# Tuning a nanobody against an HTH-type repressor

The target is the HTH-type transcriptional repressor of iron proteins A, from Burkholderiales.

Target sequence: MPITSAIPLEFQAHDRPVDALAKDYPDGHVVRPHSHRRAQLMYASAGILEVRTDTSFWVIPPQRALWIPANVTHEVRMRGKVEMRTVYVDVERLGMAAPDVPVVIRVSALLRELILRAMSLPPDWAPRGKDALVIALLLEEVEWKSDSPLHLQVPRDARLRKIFDTYLTTPADPRSLQDWAVEVGASSRTLERRFMTEFGLPFREWRQQMRLLGALPLLGAGRPITQVALEVGYDTPSAFSTMFRRFMGVTPSEYLTRARGPE

Starting nanobody: QVQLVESGGGLVQAGGSLRLSCTASGYTSNILFMAWYRQAPGKERELVAAITRRGLTVYADSVKGRFTISRDNTKNTVSLQMDSLKPEDTAVYYCNALVRRGGSSKLDPFWGQGTQVTVSS

Co-folded model of the target and the binder:
């Protein structure tokens, strides 16, 4: 199959600058690599999105969305049952300032409600009046930010790629930098230098971030924090919580409270 | 609190023009958008046009191409330029602001007192 847009032609052919699409997916579903001519605000009201481009990897929980510019090829893997509630945006037609690279978006209580309301608009909604106001408010509520602990580079070095792929599936892998150096046929010094070059992080900090990303789907599935800590390679819940707070700014318990949403 | 002060209404002949103005004061940094609504006798209040802080605009079908909404964020003023006026545009025009209540999805509306626009045939 040639790689083409997975987005239905009726969305791409519509004469509206913004369209909304709701789809539900089972755990483990993969949307194969694709691109489309409109930018996308990718959001899941339930479940976790793992998103990958040639250069980047994200884990997007329900408190976040991912902005994907037009024509950026991306692949999506569903963790847990996913309620995808996606908005496609023709940035040029709107005259809207927006990033030309993918950006993680914080989803406020208001933004969440506006995205969900956009999913309830009839397929023939007019780009004027009350329905268009919902869309205008949605776009106004989007706030851009440049840094996120939910984003990692996809490594180009084949040895780093092997390590990266291992931690994607087995975040608890106990191998030290020295163990990995033996496995991939490099010195520890060389391997640490490659981590700094490709990720800007030493191995141990990078691994903590990979373990954070592995924890988010498990927390989202409702597993006890103590079990999640063990499953992502921490001997104690305290150690896990300290790491989690360093990246996320809140404890796992506080994170789960915010995941229920403010009133 | 947000207070809205409207001006610019009046009597005009069909085909003519008017410009409405509305200035917001108070907690204006939390305003998501400002809008004009209108209410004709015996009818419900209806959206005419809205503009967000970032400049995205929305128009009712009945006024698109004839009315233009604009916003001066430094003065917190919204204006509605109304061209090619028709008798059907006769109504009280109300300025509206929607303000985000911090930490929630709830929006608080604030309204001006209204200004009469009358279009004679």
């Amino acid at each position: 199959m040639p790689i083409t847009s997975a987005i239905p032609l009726e969305f791409q052919a519509h004469d509206r600058p913004v369209d909304a699409l709701a789809k539900d997916y089972p755990d483990g579903h993969v949307v194969r690599p694709h691109s489309h001519r409109r930018a996308q605000l990718m959001y899941a009201s339930a479940g976790i999105l793992e998103v990958r481009t040639d250069t980047s990897f994200w884990v997007i929980p329900p408190q976040r969305a991912l902005w994907i510019p037009a024509n950026v090829t991306h692949e999506v893997r569903m963790r847990g049952k996913v309620e995808m509630r996606t908005v496609y945006v023709d940035v040029e037609r709107l005259g809207m300032a927006a990033p030309d690279v993918p950006v993680v978006i914080r989803v406020s209580a208001l933004l969440r409600e506006l995205i969900l309301r956009a999913m309830s608009l009839p397929p023939d909604w007019a780009p004027r009046g009350k329905d268009a106001l919902v869309i205008a408010l949605l776009l106004e509520e989007v706030e851009w930010k440049s840094d996120s602990p939910l984003h990692l580079q996809v490594p180009r070095d084949a040895r780093l790629r092997k390590i990266f792929d291992t931690y994607l599936t087995t975040p608890a892998d106990p191998r030290s930098l020295q163990d990995w150096a033996v496995e991939v046929g490099a010195s520890s010094r060389t391997l640490e230098r490659r981590f700094m070059t490709e990720f800007g992080l030493p191995f141990r900090e990078w691994r903590q971030q990979m373990r954070l990303l592995g924890a988010l789907p498990l927390l989202g599935a409702g597993r006890p924090i103590t079990q999640v800590a063990l499953e992502v390679g921490y001997d104690t819940p305290s150690a896990f919580s300290t790491m989690f707070r360093r990246f996320m700014g809140v404890t796992p318990s506080e994170y789960l409270t915010r995941a229920r949403g403010p009133e | 609190q947000v207070q809205l002060v409207e001006s610019g209404g009046g009597l005009v002949q069909a085909g003519g023009s008017l410009r409405l103005s509305c200035t917001a004061s108070g907690y204006t940094s939390n305003i998501l958008f400002m809008a004009w609504y209108r209410q004709a006798p015996g009818k419900e209040r209806e959206l005419v046009a809205a503009i967000t802080r970032r400049g995205l605009t929305v128009y009712a079908d009945s006024v698109k191409g004839r009315f233009t909404i604009s916003r001066d964020n430094t003065k917190n003023t919204v204006s509605l330029q109304m061209d090619s006026l028709k008798p059907e545009d006769t109504a009280v025009y109300y300025c509206n602001a929607l303000v985000r209540r911090g930490g929630s999805s709830k929006l608080d509306p604030f309204w001006g007192q209204g200004t009469q626009v009358t279009v004679s045939s």

All structures and binding changes here are computed predictions, unconfirmed by measurement.

## Round 1: L56Y and S105N

What is the binding outcome of the binder replacements L56Y and S105N?

Prediction: A large reduction, so the starting design remains the running best.

Originally, binder Leu56 in CDR2 rests against target Leu139, and binder Ser105 in CDR3 against target Ala109 and Leu110. With both side chains enlarged, the nanobody cannot be placed reliably, and neither replacement can be singled out.

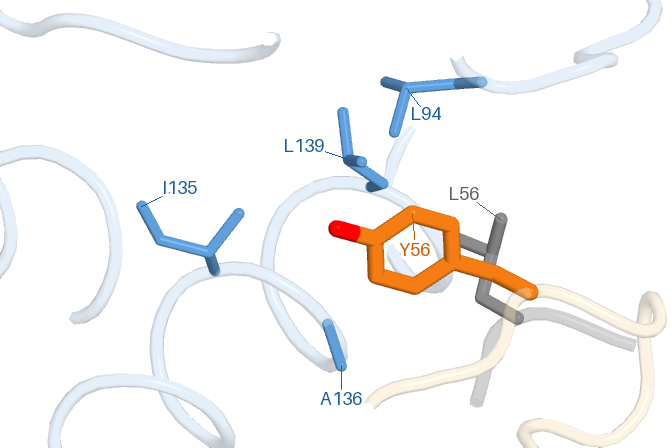
L56Y near target Ile135, Ala136 and Leu139, with the old side chain gray, the new one orange and target residues blue. These views use one predicted model apiece and draw its polar contacts as dashes; the text counts only contacts that most of the models share.

## Round 2: S105A

True or false: S105A would cost the nanobody some binding?

Prediction: False; it gains binding, and S105A joins the running best.

Binder Ala105 keeps the contact with target Ala109 and trades Leu110 for Glu113. Dropping the hydroxyl may suit this helical patch, since a methyl group is easier to bury. The gain comes even though binder Asp61 loses its salt bridge to target Arg128.

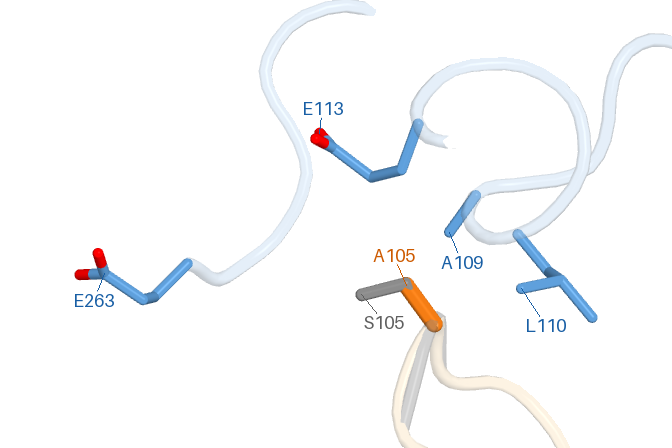
S105A beside target Ala109, Leu110 and Glu113.

## Round 3: L32Y and R54L

What do L32Y and R54L do to binding?

Prediction: They severely impair it, and neither is kept.

Binder Leu32 in CDR1 only grazes the target, whereas Arg54 in CDR2 hydrogen-bonds to the backbone of target Leu139 and Val142. A leucine side chain cannot make those bonds, which may contribute, but the variant has no dependable binding position to inspect.

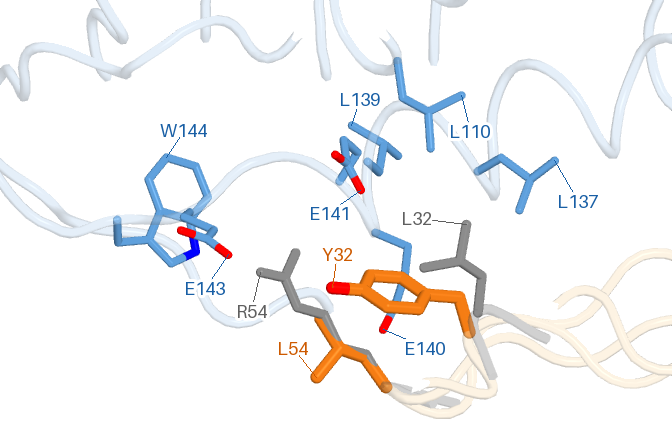
R54L and L32Y overlaid on the earlier design's pose, near target Leu137, Leu139, Glu140 and Glu141.

## Round 4: V58R

Does V58R make a better binder, a worse one or an equivalent one?

Prediction: A far worse binder, so valine stays.

Binder Val58 in CDR2 nestles against target Gly129, Ala132 and Leu133. With arginine, no convincing complex emerges. This replacement acts alone, and the likely explanation is that a long, charged side chain fits poorly against a close, nonpolar helix face.

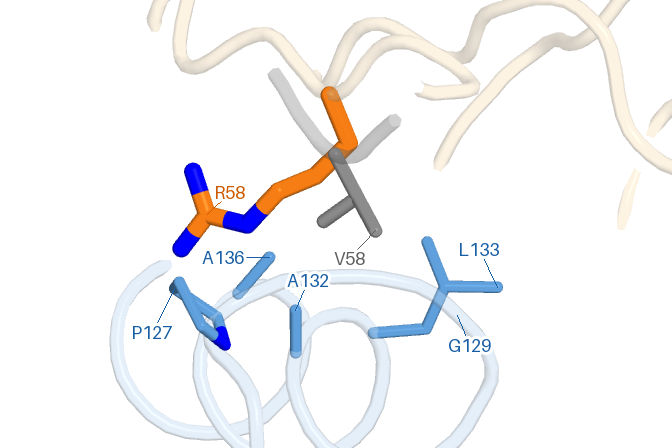
V58R facing target Gly129, Ala132 and Leu133.

## Round 5: R54N and V58R

How does binding fare with R54N and V58R together?

Prediction: It falls steeply, and the running best stands.

The nanobody again lacks a trustworthy placement. Binder Asn54 may be too short to reach the target backbone at Leu139 and Val142, but V58R is already damaging alone, so this round says little about asparagine.

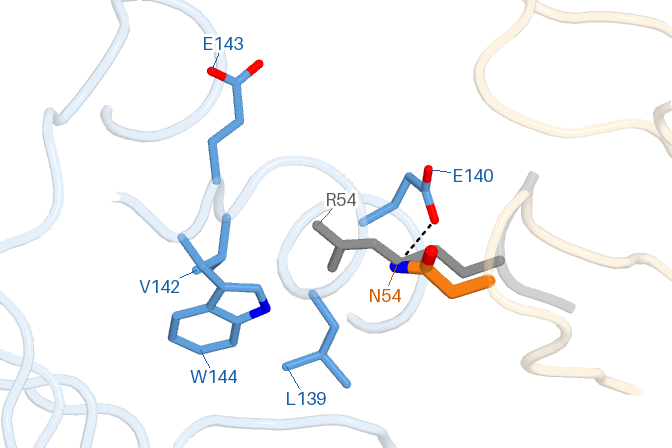
R54N near target Leu139, Glu140 and Val142.

## Round 6: Y59F and L107W

True or false: Y59F with L107W would weaken binding?

Prediction: True; much binding is lost, and both are discarded.

Binder Tyr59 only brushes target Gly129, while binder Leu107 in CDR3 makes a hydrophobic contact with target Leu110. Tryptophan may be too bulky there, although the variant's geometry is uncertain and the missing tyrosine hydroxyl could also matter.

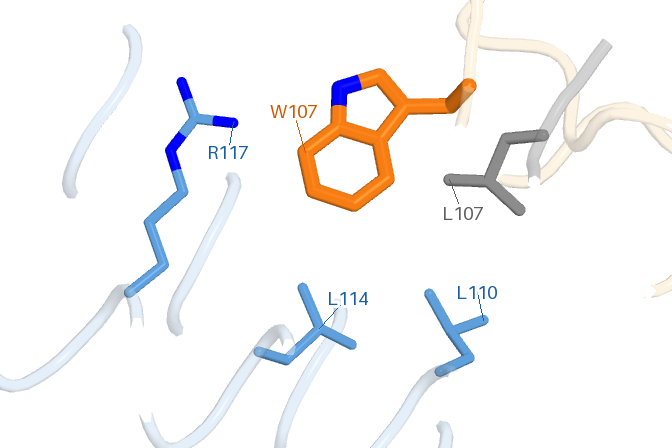
L107W beside target Leu110, Leu114 and Arg117.

## Round 7: R100K and A105M

How do R100K and A105M affect binding?

Prediction: They greatly weaken it, leaving the running best unchanged.

Binder Arg100 in CDR3 forms a salt bridge with target Glu141. Lysine keeps the charge but has less reach, while methionine adds bulk where binder Ala105 meets target Ala109 and Glu113. Either could explain why the variant finds no clear seat on the target.

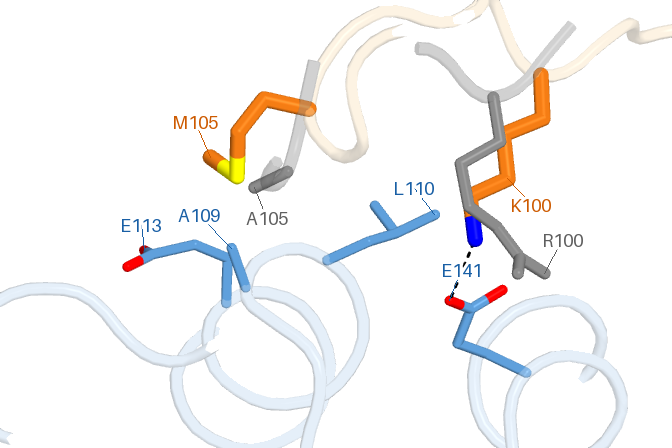
A105M and R100K with target Ala109, Leu110, Glu113 and Glu141.

## Round 8: L32F and A50E

Is a binder carrying L32F and A50E better, worse or equivalent?

Prediction: Far worse, so the pair is dropped.

Both original residues make only glancing contact, binder Leu32 around target Leu137 and binder Ala50 at target Leu133. Glutamate could bring an unpaired charge to a hydrophobic surface, and phenylalanine could crowd its neighbors. The modelled complex is too uncertain to distinguish these possibilities.

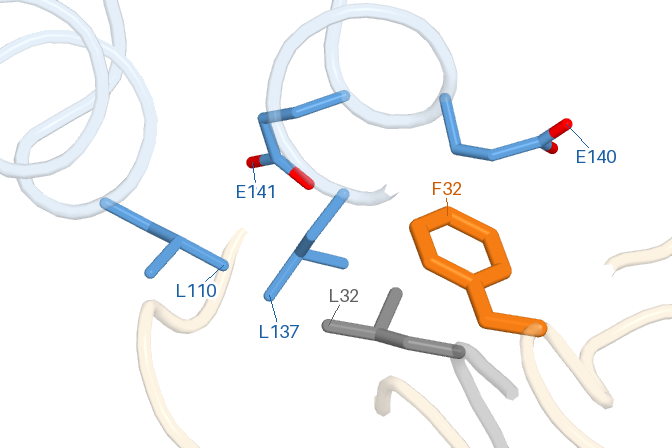
L32F near target Leu110, Leu137, Glu140 and Glu141.

## Round 9: R54K and L56Y

What is the binding outcome of R54K with L56Y?

Prediction: An improvement, and both join S105A in the running best.

Binder Lys54 hydrogen-bonds to the target backbone at Glu140 and Val142, where arginine reaches Leu139 and Val142. Binder Tyr56 retains leucine's contact with target Leu139 and spreads onto Ile7, Ala136 and Glu140. Elsewhere, binder Asp61 regains its salt bridge to target Arg128, binder Arg53 loses its bridge to target Glu140, and binder Val58 leaves target Gly129.

Broader packing alongside continued hydrogen bonding plausibly explains the gain, though the credit belongs to the pair. L56Y also appears in round 1, so its accompanying residues evidently matter.

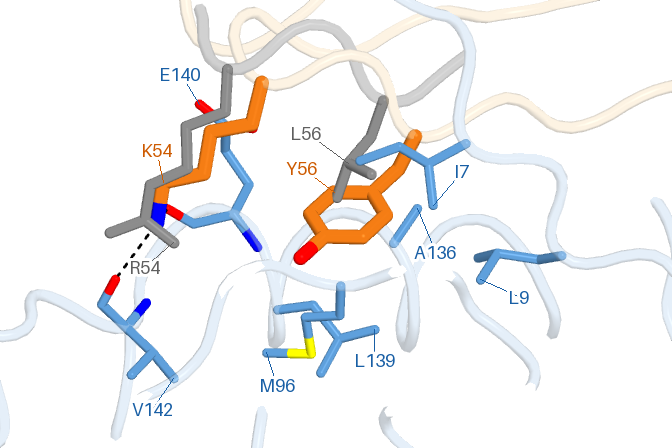
R54K and L56Y among target Ile7, Ala136, Leu139, Glu140 and Val142.

## Round 10: F33W and L107F

True or false: F33W plus L107F would reduce binding?

Prediction: True, by a wide margin; neither is carried forward.

Binder Phe33 in CDR1 lies against target Leu133 and Leu137, and binder Leu107 against target Leu110. Both replacements are hydrophobic but larger, and no reliable arrangement results, suggesting limited room at one or both sites.

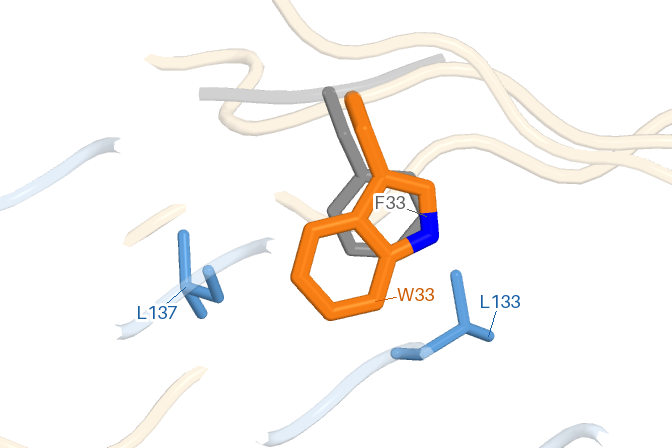
F33W beside target Leu133 and Leu137.

## Round 11: Y56D and L107V

What effect do Y56D and L107V have on binding?

Prediction: They impair it sharply, and the running best holds.

Aspartate replaces the broad ring of binder Tyr56 with a negative charge that target Glu140 may repel. Valine shortens the binder side chain that reaches target Leu110. Without a credible bound structure, both explanations remain tentative.

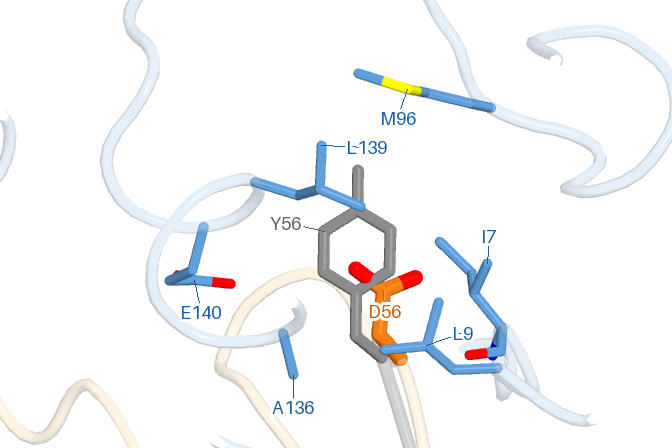
Y56D superimposed on the earlier design's pose, with target Ile7, Ala136, Leu139 and Glu140.

## Round 12: G55K and A105W

How would you rate G55K with A105W: better, worse or equivalent?

Prediction: A much worse binder, which is set aside.

Binder Gly55 shares a backbone hydrogen bond with target Ile7, whereas Lys55 holds no lasting contact. Binder Trp105 touches target Ala109, Leu110 and Glu113. Binder Arg53 recovers its salt bridge to target Glu140, while binder Tyr56 loses target Ala136. The CDR2 loop may need glycine's flexibility, or tryptophan may fit awkwardly despite its added contact.

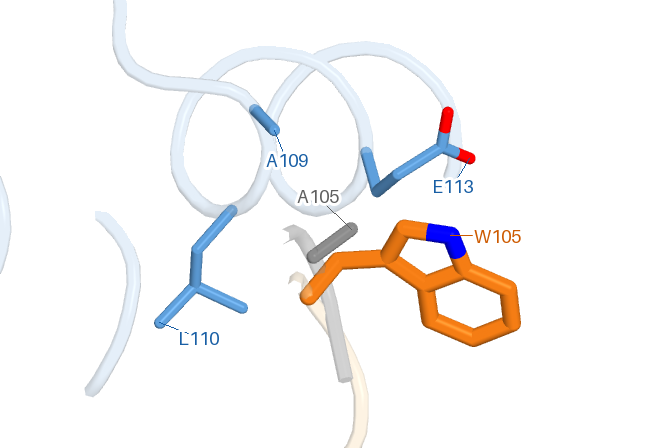
A105W against target Ala109, Leu110 and Glu113.

## Round 13: F33L and S104T

What happens to binding with F33L and S104T?

Prediction: It improves, and both enter the running best.

Binder Leu33 stays against target Leu137 but gives up Leu133. Binder Thr104, like the serine it replaces, only skims target Ala109 and Leu110. These contacts do not explain the gain, and neither replacement is tested alone.

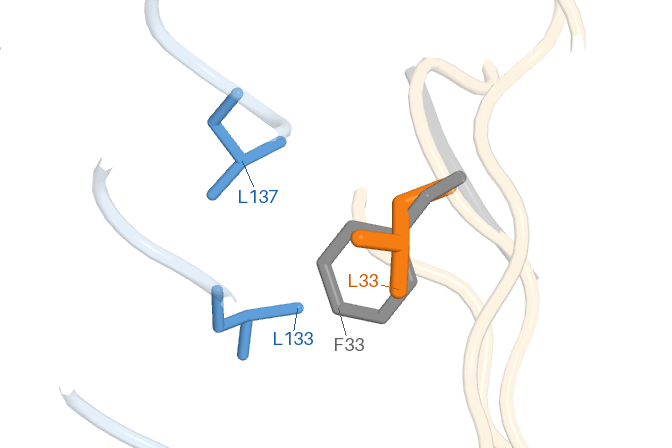
F33L beside target Leu133 and Leu137.

## Round 14: N30G and G103D

True or false: N30G and G103D would cost some binding?

Prediction: False; binding stays about the same, and the running best is retained.

Binder position 30 makes no persistent contact with either side chain. Binder Asp103 gains a faint contact with target Ala109, and binder Leu107 now also reaches target Leu137. The replaced positions seem too peripheral to matter much.

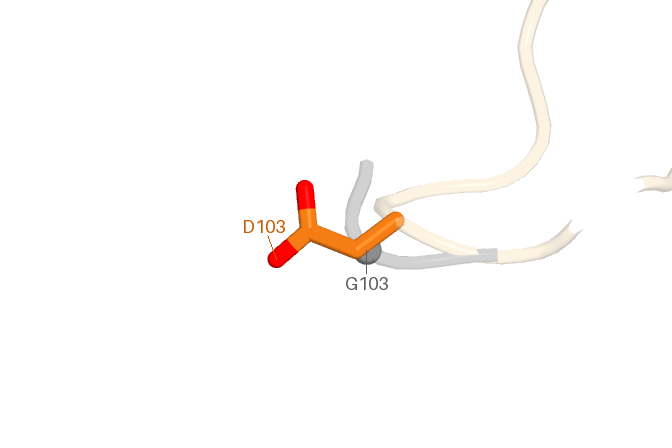
G103D, with no target residue near enough to draw.

## The resulting design

The best design comes from round 13 and carries F33L, R54K, L56Y, S104T and S105A. It is predicted to bind far better than the starting nanobody, with a confidently modelled interface.

Final sequence: QVQLVESGGGLVQAGGSLRLSCTASGYTSNILLMAWYRQAPGKERELVAAITRKGYTVYADSVKGRFTISRDNTKNTVSLQMDSLKPEDTAVYYCNALVRRGGTAKLDPFWGQGTQVTVSS

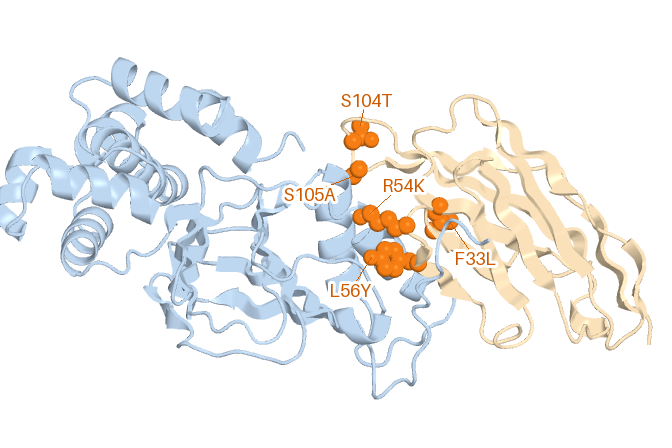
The final complex, with the target pale blue, the binder pale orange and side chains that differ from the start as orange spheres.

## What this target wants from a binder

The predictions favor a CDR2 that combines hydrogen bonding with close packing. Binder Thr52 bonds to target Glu140, and a long donor, Lys54, reaches the nearby target backbone. It is favored together with aromatic Tyr56, which spans target Ile7 and the helix around Leu139. Binder Gly55 and Thr57 pair with the backbone of target Ile7, while compact, nonpolar Val58 covers target Ala132 and Leu133.

Elsewhere, modest hydrophobic side chains are preferred: binder Leu33 on target Leu137, binder Ala105 on target Ala109 and Glu113, and binder Leu107 on target Leu110. Salt bridges link binder Arg100 and Asp61 to target Glu141 and Arg128, respectively.

The clearest thing to avoid is arginine at binder position 58. Larger side chains at 32, 33, 105 or 107, new charges at 50, 55 or 56, and uncharged replacements at 54 all accompany large predicted losses, as do Y59F, R100K and L107V. These appear only in pairs, so their individual effects remain uncertain.